Mutating an antibody Fv against an Hsp90 activator homologue

The target is the Activator of Hsp90 ATPase homologue 1/2-like C-terminal domain-containing protein from Anaerolineae.

Target sequence: MEKIAVERSIWINASLEQAWGAVTEPEQLNRWYATDYHWDIPRLKTGRNVRFYNKHDDSDAQVARIEVVDPLREFTLRWKPHPQYPVVSLVTSFLLEAESAGTRVTIRESGYEAVADDERQQWLDATGGGYTMSMENLKAHLEEKPLPY

Starting Fv, with VH and VL each numbered sequentially: VH: DVQLQESGPSLVKPSQTLSLTCSVTGDSRAGIFLSWIRKFPGNRLEYMGYVQYEDVAIYNPSLKSRISITRDTSKNQYYLDLNSVTTEDTATYYCANLKQEYWGQGTLVTVSA VL: DIVLTQSPATLSVTPGNSVSLSCRASQSIGRRLHWYQQKSHESPRLLIKFAKVLESGIPSRFSGSGSGTDFTLSINSVETEDFGMYFCQQFSFLYITFGGGTKLEIK

Computed backbone of the complex, before any changes:
């Protein structure tokens, strides 16, 4: 079965180094990605764990393993499945590419082939809409403008 | 300041479509994840669904065959259509942003012959 | 399909006394549960988020506890303004659901 994924991208007037910091440093991620949530990235290294949790409830953290750290190019995470969907293990990638005088940032999430057929499109649509909002926030963060979302 | 306001008919006949509008003022971002909730006689609440960015809508499975939630962002308006209503659809209907906790005042819709 | 069961359906209390309201989930939802109050002719009002975090502007006599499947809303020294309906709401899956409600009324 082919991999099924959702992705969104945005061009940002910022350098690769600036964009890399924004998507890998928890202090930055915590400002733009999801303001009620915290990223905990103790060590940015392949094989290490990352935690993502609501700031009001750290007992129900989502845990991912870092699969790729390719500086200025790719940061990839594999999420442990949610207990209610134990066969669904999603993979999230932040992909950076120099474009014109700035950076194109792409967020891609794969693993949706494991979602039941009658739910899959809703998961893809909901995630895609959320990623569009997150990418606009990232652009605003890096361009030092108020977050739109 | 943000305001959400429901509008539409207060009386709908059985088998017709119930159509409501939620108008968002003060901050257009308050319509993101705009939800519809209804309260039945007897005070039970039912979450009906929401619409988010890119017109994605997620519906309560019990309503999925009859419900449509849409938006017109140029007007900051969000729409609920509920098809083939019966007297059991009589309720007070609310629009809400549950992330930022803004609620409309609610509008009573009676379904009666 | 997560069902929230609230008990009791009605709770009569004399102002000044303390009460506890129960919400039970059909499956574990962690602490992804909110508590709402709805008084007559008003829209619902968020009281407690994530089972135990008091929403800004809510009096400290309200508190929440629990995780997994069993949740409690406590009101210490009930005031006359507290009478009305109380709902729990879960949001741990794609679909949000509400409990059936508990009516808090004067004894």
């Amino acid at each position: 079965m082919e991999k099924i994924a959702v992705e969104r991208s945005i061009w940002i007037n910022a350098s690769l180094e600036q964009a890399w910091g924004a998507v890998t440093e928890p202090e930055q991620l915590n400002r733009w990605y999801a303001t009620d949530y915290h990223w905990d990235i103790p060590r940015l290294k392949t094989g290490r764990n990352v935690r993502f949790y609501n700031k009001h409830d750290d007992s129900d953290a989502q845990v991912a393993r870092i699969e790729v750290v390719d500086p200025l190019r790719e940061f990839t995470l594999r999420w442990k499945p949610h207990p209610q969907y134990p066969v669904v293990s999603l993979v999230t990638s932040f992909l950076l590419e120099a474009e014109s005088a700035g950076t194109r940032v792409t967020i891609r999430e794969s693993g949706y082939e494991a979602v039941a057929d009658d739910e899959r499109q809703q998961w893809l649509d909901a995630t895609g809409g959320g990623y569009t909002m997150s990418m606009e926030n990232l652009k605003a963060h890096l361009e030092e403008k108020p977050l739109p979302y | 300041d943000v305001q959400l306001q429901e509008s539409g008919p207060s009386l709908v006949k059985p088998s017709q479509t119930l159509s409501l509008t939620c108008s968002v003022t003060g901050d257009s971002r308050a319509g993101i994840f705009l939800s519809w909730i209804r309260k039945f006689p007897g005070n039970r609440l039912e979450y009906m669904g929401y619409v988010q960015y890119e017109d994605v809508a997620i519906y309560n499975p019990s309503l999925k065959s009859r419900i449509s939630i849409t938006r017109d962002t140029s007007k900051n308006q969000y729409y609920l259509d509920l098809n083939s209503v019966t007297t059991e659809d009589t309720a007070t209907y609310y629009c809400a942003n549950l992330k930022q906790e803004y609620w409309g005042q609610g509008t009573l819709v009676t379904v009666s012959a | 399909d997560i069902v929230l069961t609230q008990s009791p359906a009605t709770l009569s209390v004399t102002p000044g006394n303390s009460v506890s309201l129960s919400c039970r989930a059909s499956q574990s939802i962690g602490r992804r549960l909110h508590w709402y109050q709805q008084k007559s002719h008003e829209s619902p009002r968020l009281l407690i988020k994530f089972a135990k975090v008091l929403e800004s502007g809510i009096p400290s006599r309200f508190s929440g506890s629990g995780s997994g499947t069993d949740f409690t809303l406590s009101i210490n020294s009930v005031e006359t303004e507290d009478f009305g309906m109380y709902f729990c709401q879960q949001f741990s899956f794609l679909y949000i659901t509400f409990g059936g409600g508990t009516k808090l009324e004067i004894k």

All structures and binding outcomes here are computed predictions, untested by experiment.

Introduced into the starting binder, VL K49F/V53S/L94Y is a predicted setback for binding. VL positions 49 and 53 keep their contacts with target His56. VL Leu94 rests against target Gln122, whereas the larger tyrosine meets target Trp123 and Ala126 and hydrogen-bonds to Thr127. These new contacts do not explain the loss, and the starting Fv remains the working design.

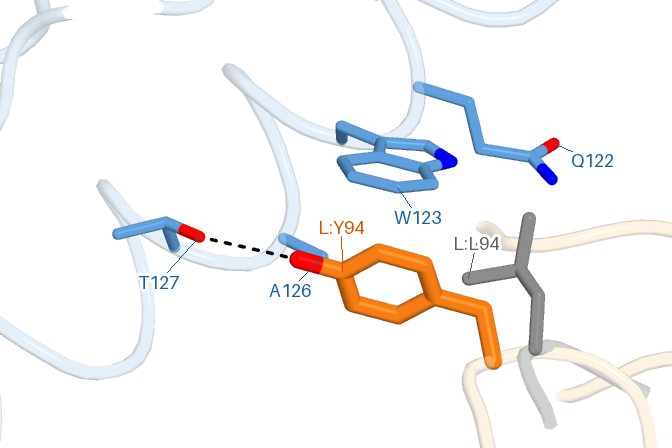
VL L94Y beside target Gln122, Trp123, Ala126 and Thr127, with the old side chain gray, the new one orange and target residues blue. Each close-up shows one of several predicted models, with close polar atoms joined by dashes; a bond that most other predictions lack is treated as absent in the text.

The computed verdict on VH Y53P with VL V53K is improved binding. VH Tyr53 covers target Gly129, Thr132, Met133 and Tyr149, while proline keeps only Met133. VL Val53 grazes target His56, but the longer lysine lies against it and hydrogen-bonds to its backbone. Either mutation could be responsible, and both enter the working design.

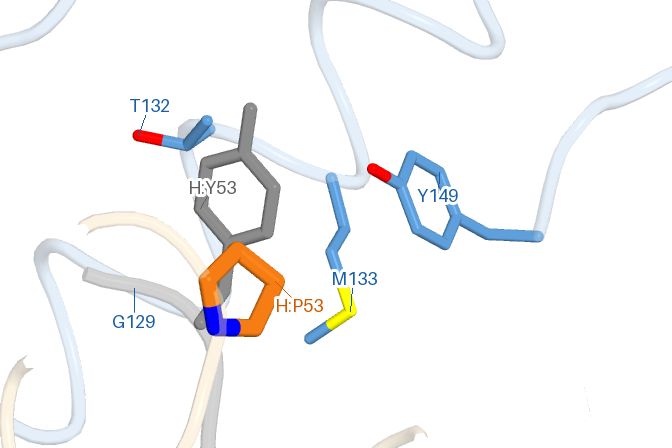
VH Y53P with target Gly129, Thr132, Met133 and Tyr149.

Compared with the working design, the variant carrying VH V56A and VL S28G shows essentially no change in predicted affinity. Alanine still reaches target Asp125. The backbone hydrogen bond from VL Ser28 to target Gln84 disappears, perhaps offset by new contacts from VL Ile2 to that glutamine and from VL Ser92 to target His82. Neither mutation is kept.

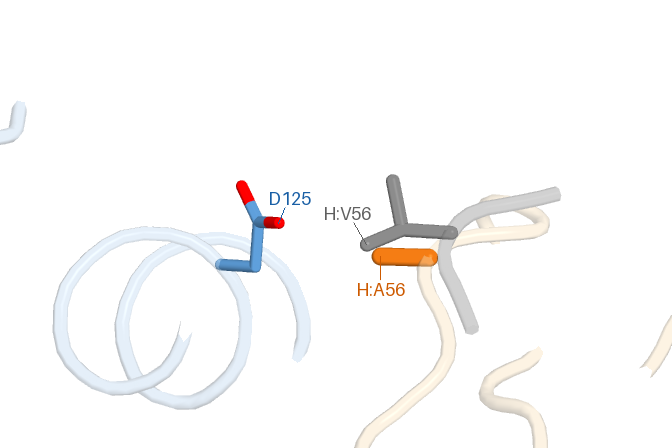
VH V56A with target Asp125.

Introduced together, VH P53Y and VL Y95S are about neutral for modelled binding. The restored VH tyrosine regains target Thr132 and Tyr149, while the short serine loses the hydrogen bond from VL Tyr95 to target Gln122. The effects may cancel, or both may be small. The working design stands.

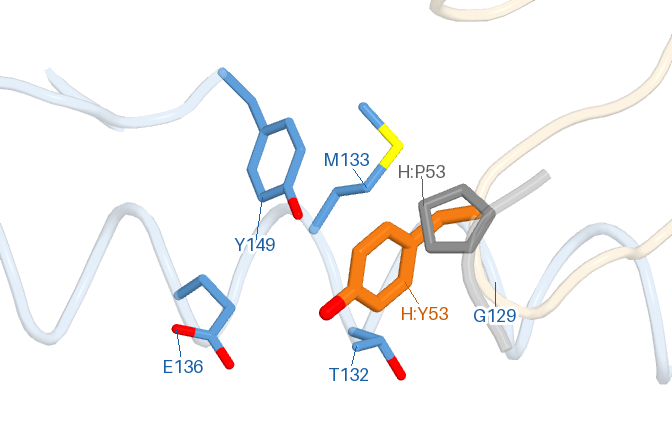
VH P53Y with target Thr132, Met133 and Tyr149.

The verdict on VH V56T is improved predicted binding. Threonine touches target Asp125 just as valine does, and its hydroxyl may suit an acidic neighbor better than a methyl. The contacts themselves do not explain the gain: no new bond appears, and VL Ser28 and Lys53 lose hydrogen bonds. The mutation is carried forward.

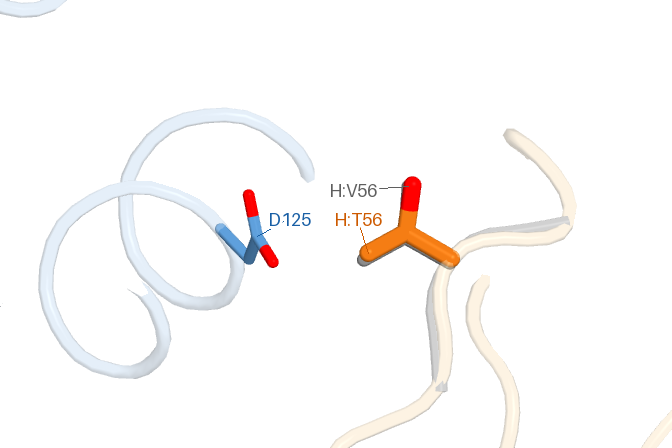
VH V56T with target Asp125.

Against the working design, the variant carrying VH Q52V/P53F and VL Q27N shows a large loss of predicted affinity. Valine cannot reproduce the hydrogen bond from VH Gln52 to the backbone of target Asp125, and the shorter VL Asn27 loses the bond to target Gln84. VH Phe53 spreads over target Gly129, Thr132, Met133 and Tyr149, while neighboring VH Glu54 loses its salt bridge to target Arg8 and its hold on Thr132. The added nonpolar contact probably cannot repay these polar losses, and the variant is dropped.

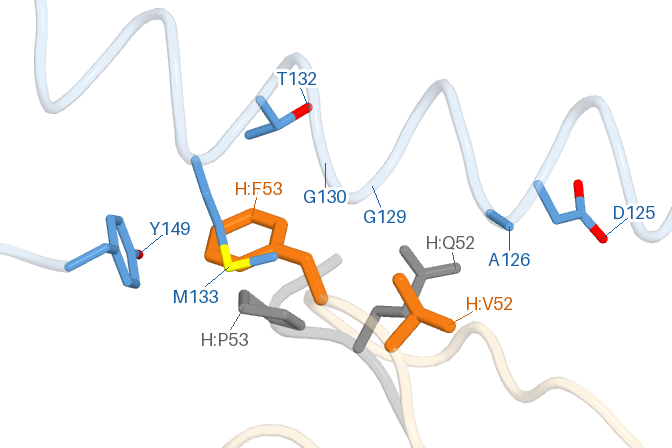
VH Q52V/P53F with target Asp125, Gly129, Thr132, Met133 and Tyr149.

Introduced into the working design, VH R29W/I58N with VL F93I is a severe predicted setback and is discarded. Beforehand, VH Arg29 only brushes the target, VH Ile58 lies along target Gln122, Asp125 and Ala126, and VL Phe93 meets target Tyr85 and Trp123. Disrupting the last two patches is a plausible cause, but the variant cannot be placed reliably, so its contacts are unknown.

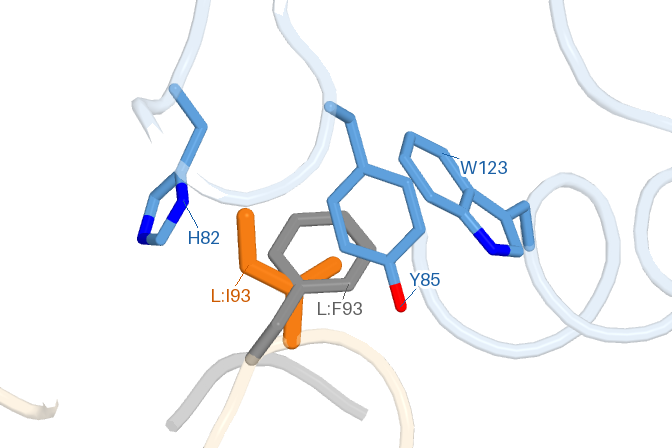
VL F93I laid onto the working design's pose, with target His82, Tyr85 and Trp123.

The modelled verdict on VH I32A with VL F93Q is reduced binding. The smaller VH Ala32 still touches target Tyr149, but VL Gln93 finds no stable partner where phenylalanine met target Tyr85 and Trp123. Lost aromatic packing may contribute, although this variant cannot separate the two mutations. Neither is retained.

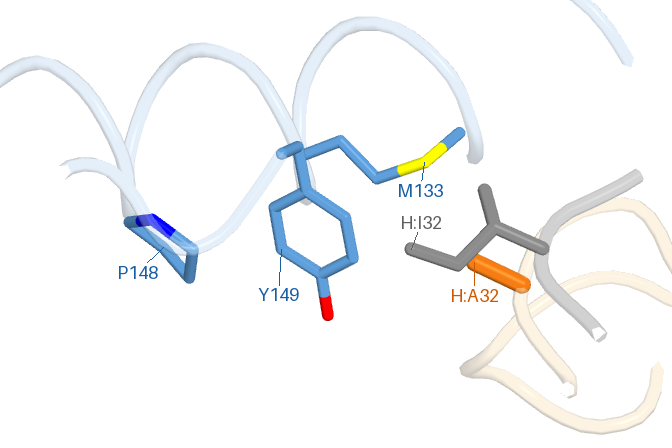
VH I32A with target Met133, Pro148 and Tyr149.

Relative to the working design, the binder carrying VH A57V shows a large loss of computed affinity. Both side chains merely skim target Gln122, so direct contacts give no explanation. A branched residue may strain CDR-H2, which supplies much of the interface. Alanine stays.

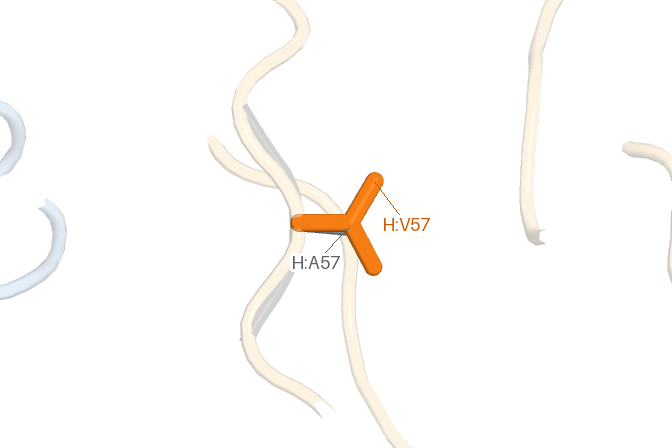
VH A57V, with no target residue near enough to be drawn.

Introduced into this binder, VH Q52L/E54H is expected to weaken binding. Leucine touches target Ala126 but gives up the hydrogen bond to the Asp125 backbone. Histidine bonds to target Glu136, at the cost of the Arg8 salt bridge and the Thr132 hydrogen bond. A mostly neutral ring seems a poor substitute for a carboxylate facing arginine, though either mutation may be at fault. Both are set aside.

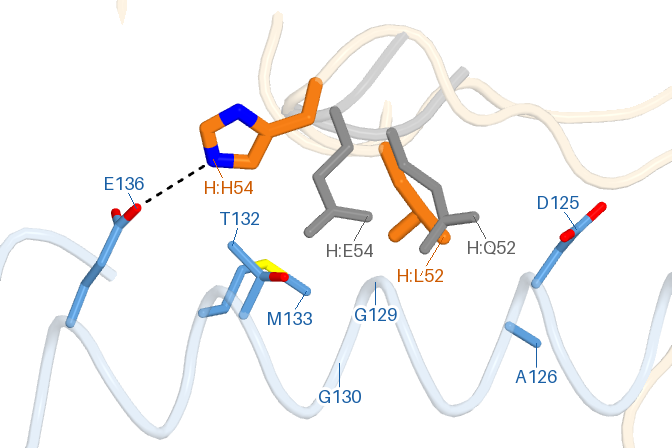
VH Q52L/E54H with target Asp125, Ala126, Thr132 and Glu136.

The predicted verdict on VH R29L/I32L with VL L94V is sharply reduced binding. Neither new leucine holds a lasting contact, so VH position 29 loses its faint touch on target Leu147 and Pro148, and VH position 32 leaves target Tyr149. VL Val94 keeps target Gln122 and Trp123 and adds Ala126. This points tentatively to the VH mutations, and the working design is unchanged.

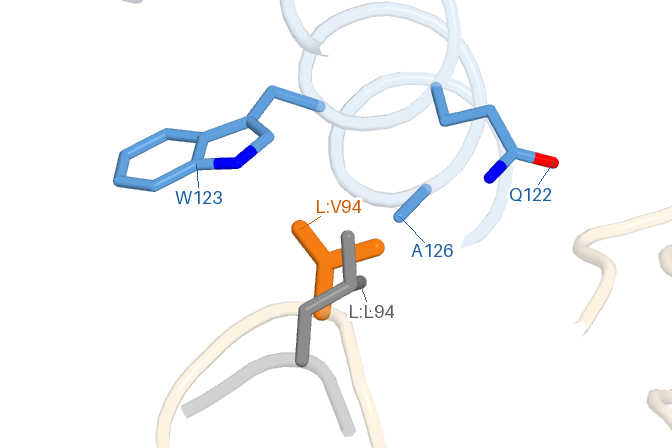
VL L94V with target Gln122, Trp123 and Ala126.

Compared with the working design, the variant carrying VH E54D and VL I29T/R32K shows a gain in predicted affinity. The shorter VH Asp54 preserves the salt bridge to target Arg8, although the Thr132 hydrogen bond goes. VL Lys32 keeps arginine's salt bridge to target Asp60 and adds both a salt bridge and a backbone hydrogen bond with Asp57, while VL Thr29 lightly touches both aspartates. Closer pairing with this acidic loop may explain the gain, but no mutation is isolated. All three are adopted.

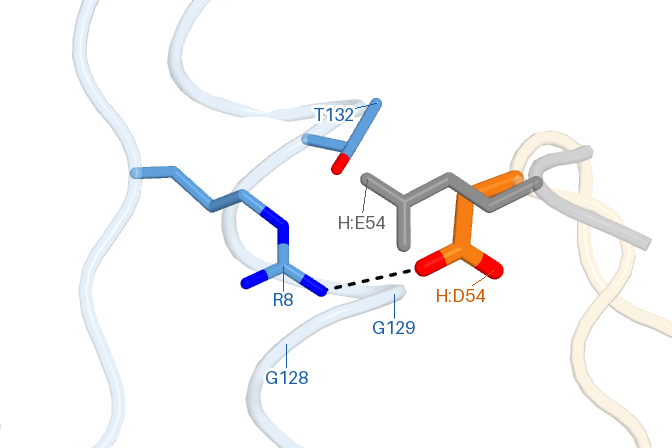
VH E54D with target Arg8, Gly128, Gly129 and Thr132.

Introduced alone, VH F33I is a major setback for modelled binding. Isoleucine still meets target Met133, but VH Ile32 leaves target Tyr149, VL Gln27 loses its packing against target Gln84, and VL Lys53 loses a hydrogen bond to target His56. A new backbone bond from VH Gly31 to target Pro148 apparently does not compensate. Changes in both chains suggest that the ring helps seat the whole Fv, and phenylalanine stays.

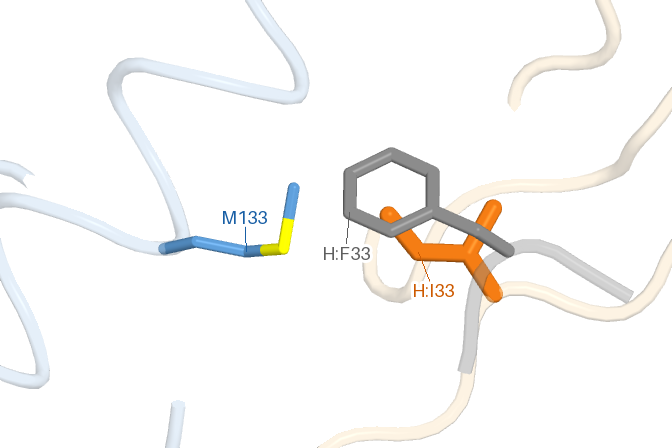
VH F33I with target Met133.

The verdict on VH I32A by itself is reduced predicted binding. Alanine still contacts target Tyr149, but presumably offers its ring less nonpolar surface than isoleucine does. The mutation may therefore also account for some of the earlier loss alongside VL F93Q. It is not kept.

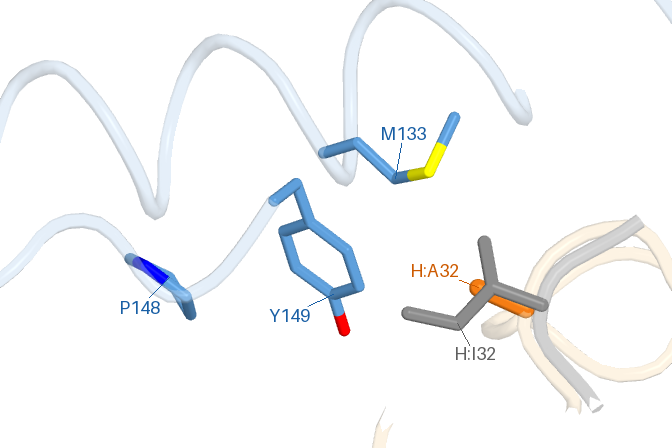
VH I32A with target Met133, Pro148 and Tyr149.

The best design carries VH Y53P/E54D/V56T and VL I29T/R32K/V53K. Its interface is modelled with confidence, and it is predicted to bind far better than the starting Fv.

Final sequence: VH: DVQLQESGPSLVKPSQTLSLTCSVTGDSRAGIFLSWIRKFPGNRLEYMGYVQPDDTAIYNPSLKSRISITRDTSKNQYYLDLNSVTTEDTATYYCANLKQEYWGQGTLVTVSA VL: DIVLTQSPATLSVTPGNSVSLSCRASQSTGRKLHWYQQKSHESPRLLIKFAKKLESGIPSRFSGSGSGTDFTLSINSVETEDFGMYFCQQFSFLYITFGGGTKLEIK

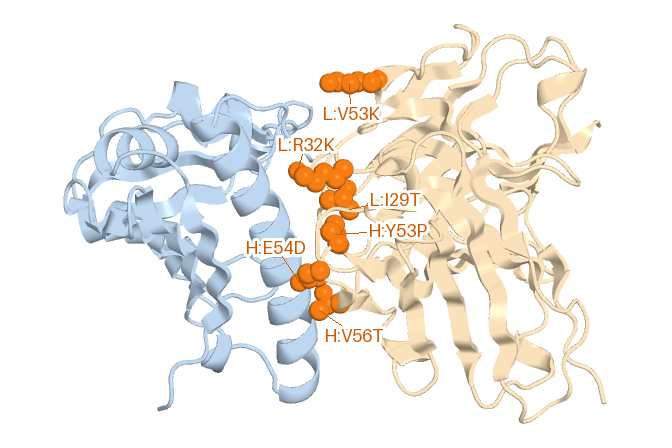
The final complex, with the target pale blue, the binder pale orange and side chains that differ from the start as orange spheres.

Against this target, the predictions favor substantial nonpolar side chains flanked by complementary charges. VH Ile32 and Phe33 cover target Tyr149 and Met133, and each is supported by a single-mutation variant. Evidence from combined mutations favors VH Ile58 and VL Leu94 around target Gln122, an aromatic VL residue 93 near target Tyr85, and a hydrogen-bonding VH Gln52. It also favors an acid at VH 54 facing target Arg8, and basic residues at VL 31, 32 and 53 along the target loop from His56 to Asp60, although VL Arg31 is never varied.

Threonine is preferred at VH 56, while VH 53 appears to accept proline or tyrosine. The predictions argue against shrinking VH Ile32, replacing the VH Phe33 ring with isoleucine, enlarging VH Ala57 to valine, or trading away the polar bonds of CDR-H2 for more nonpolar contact.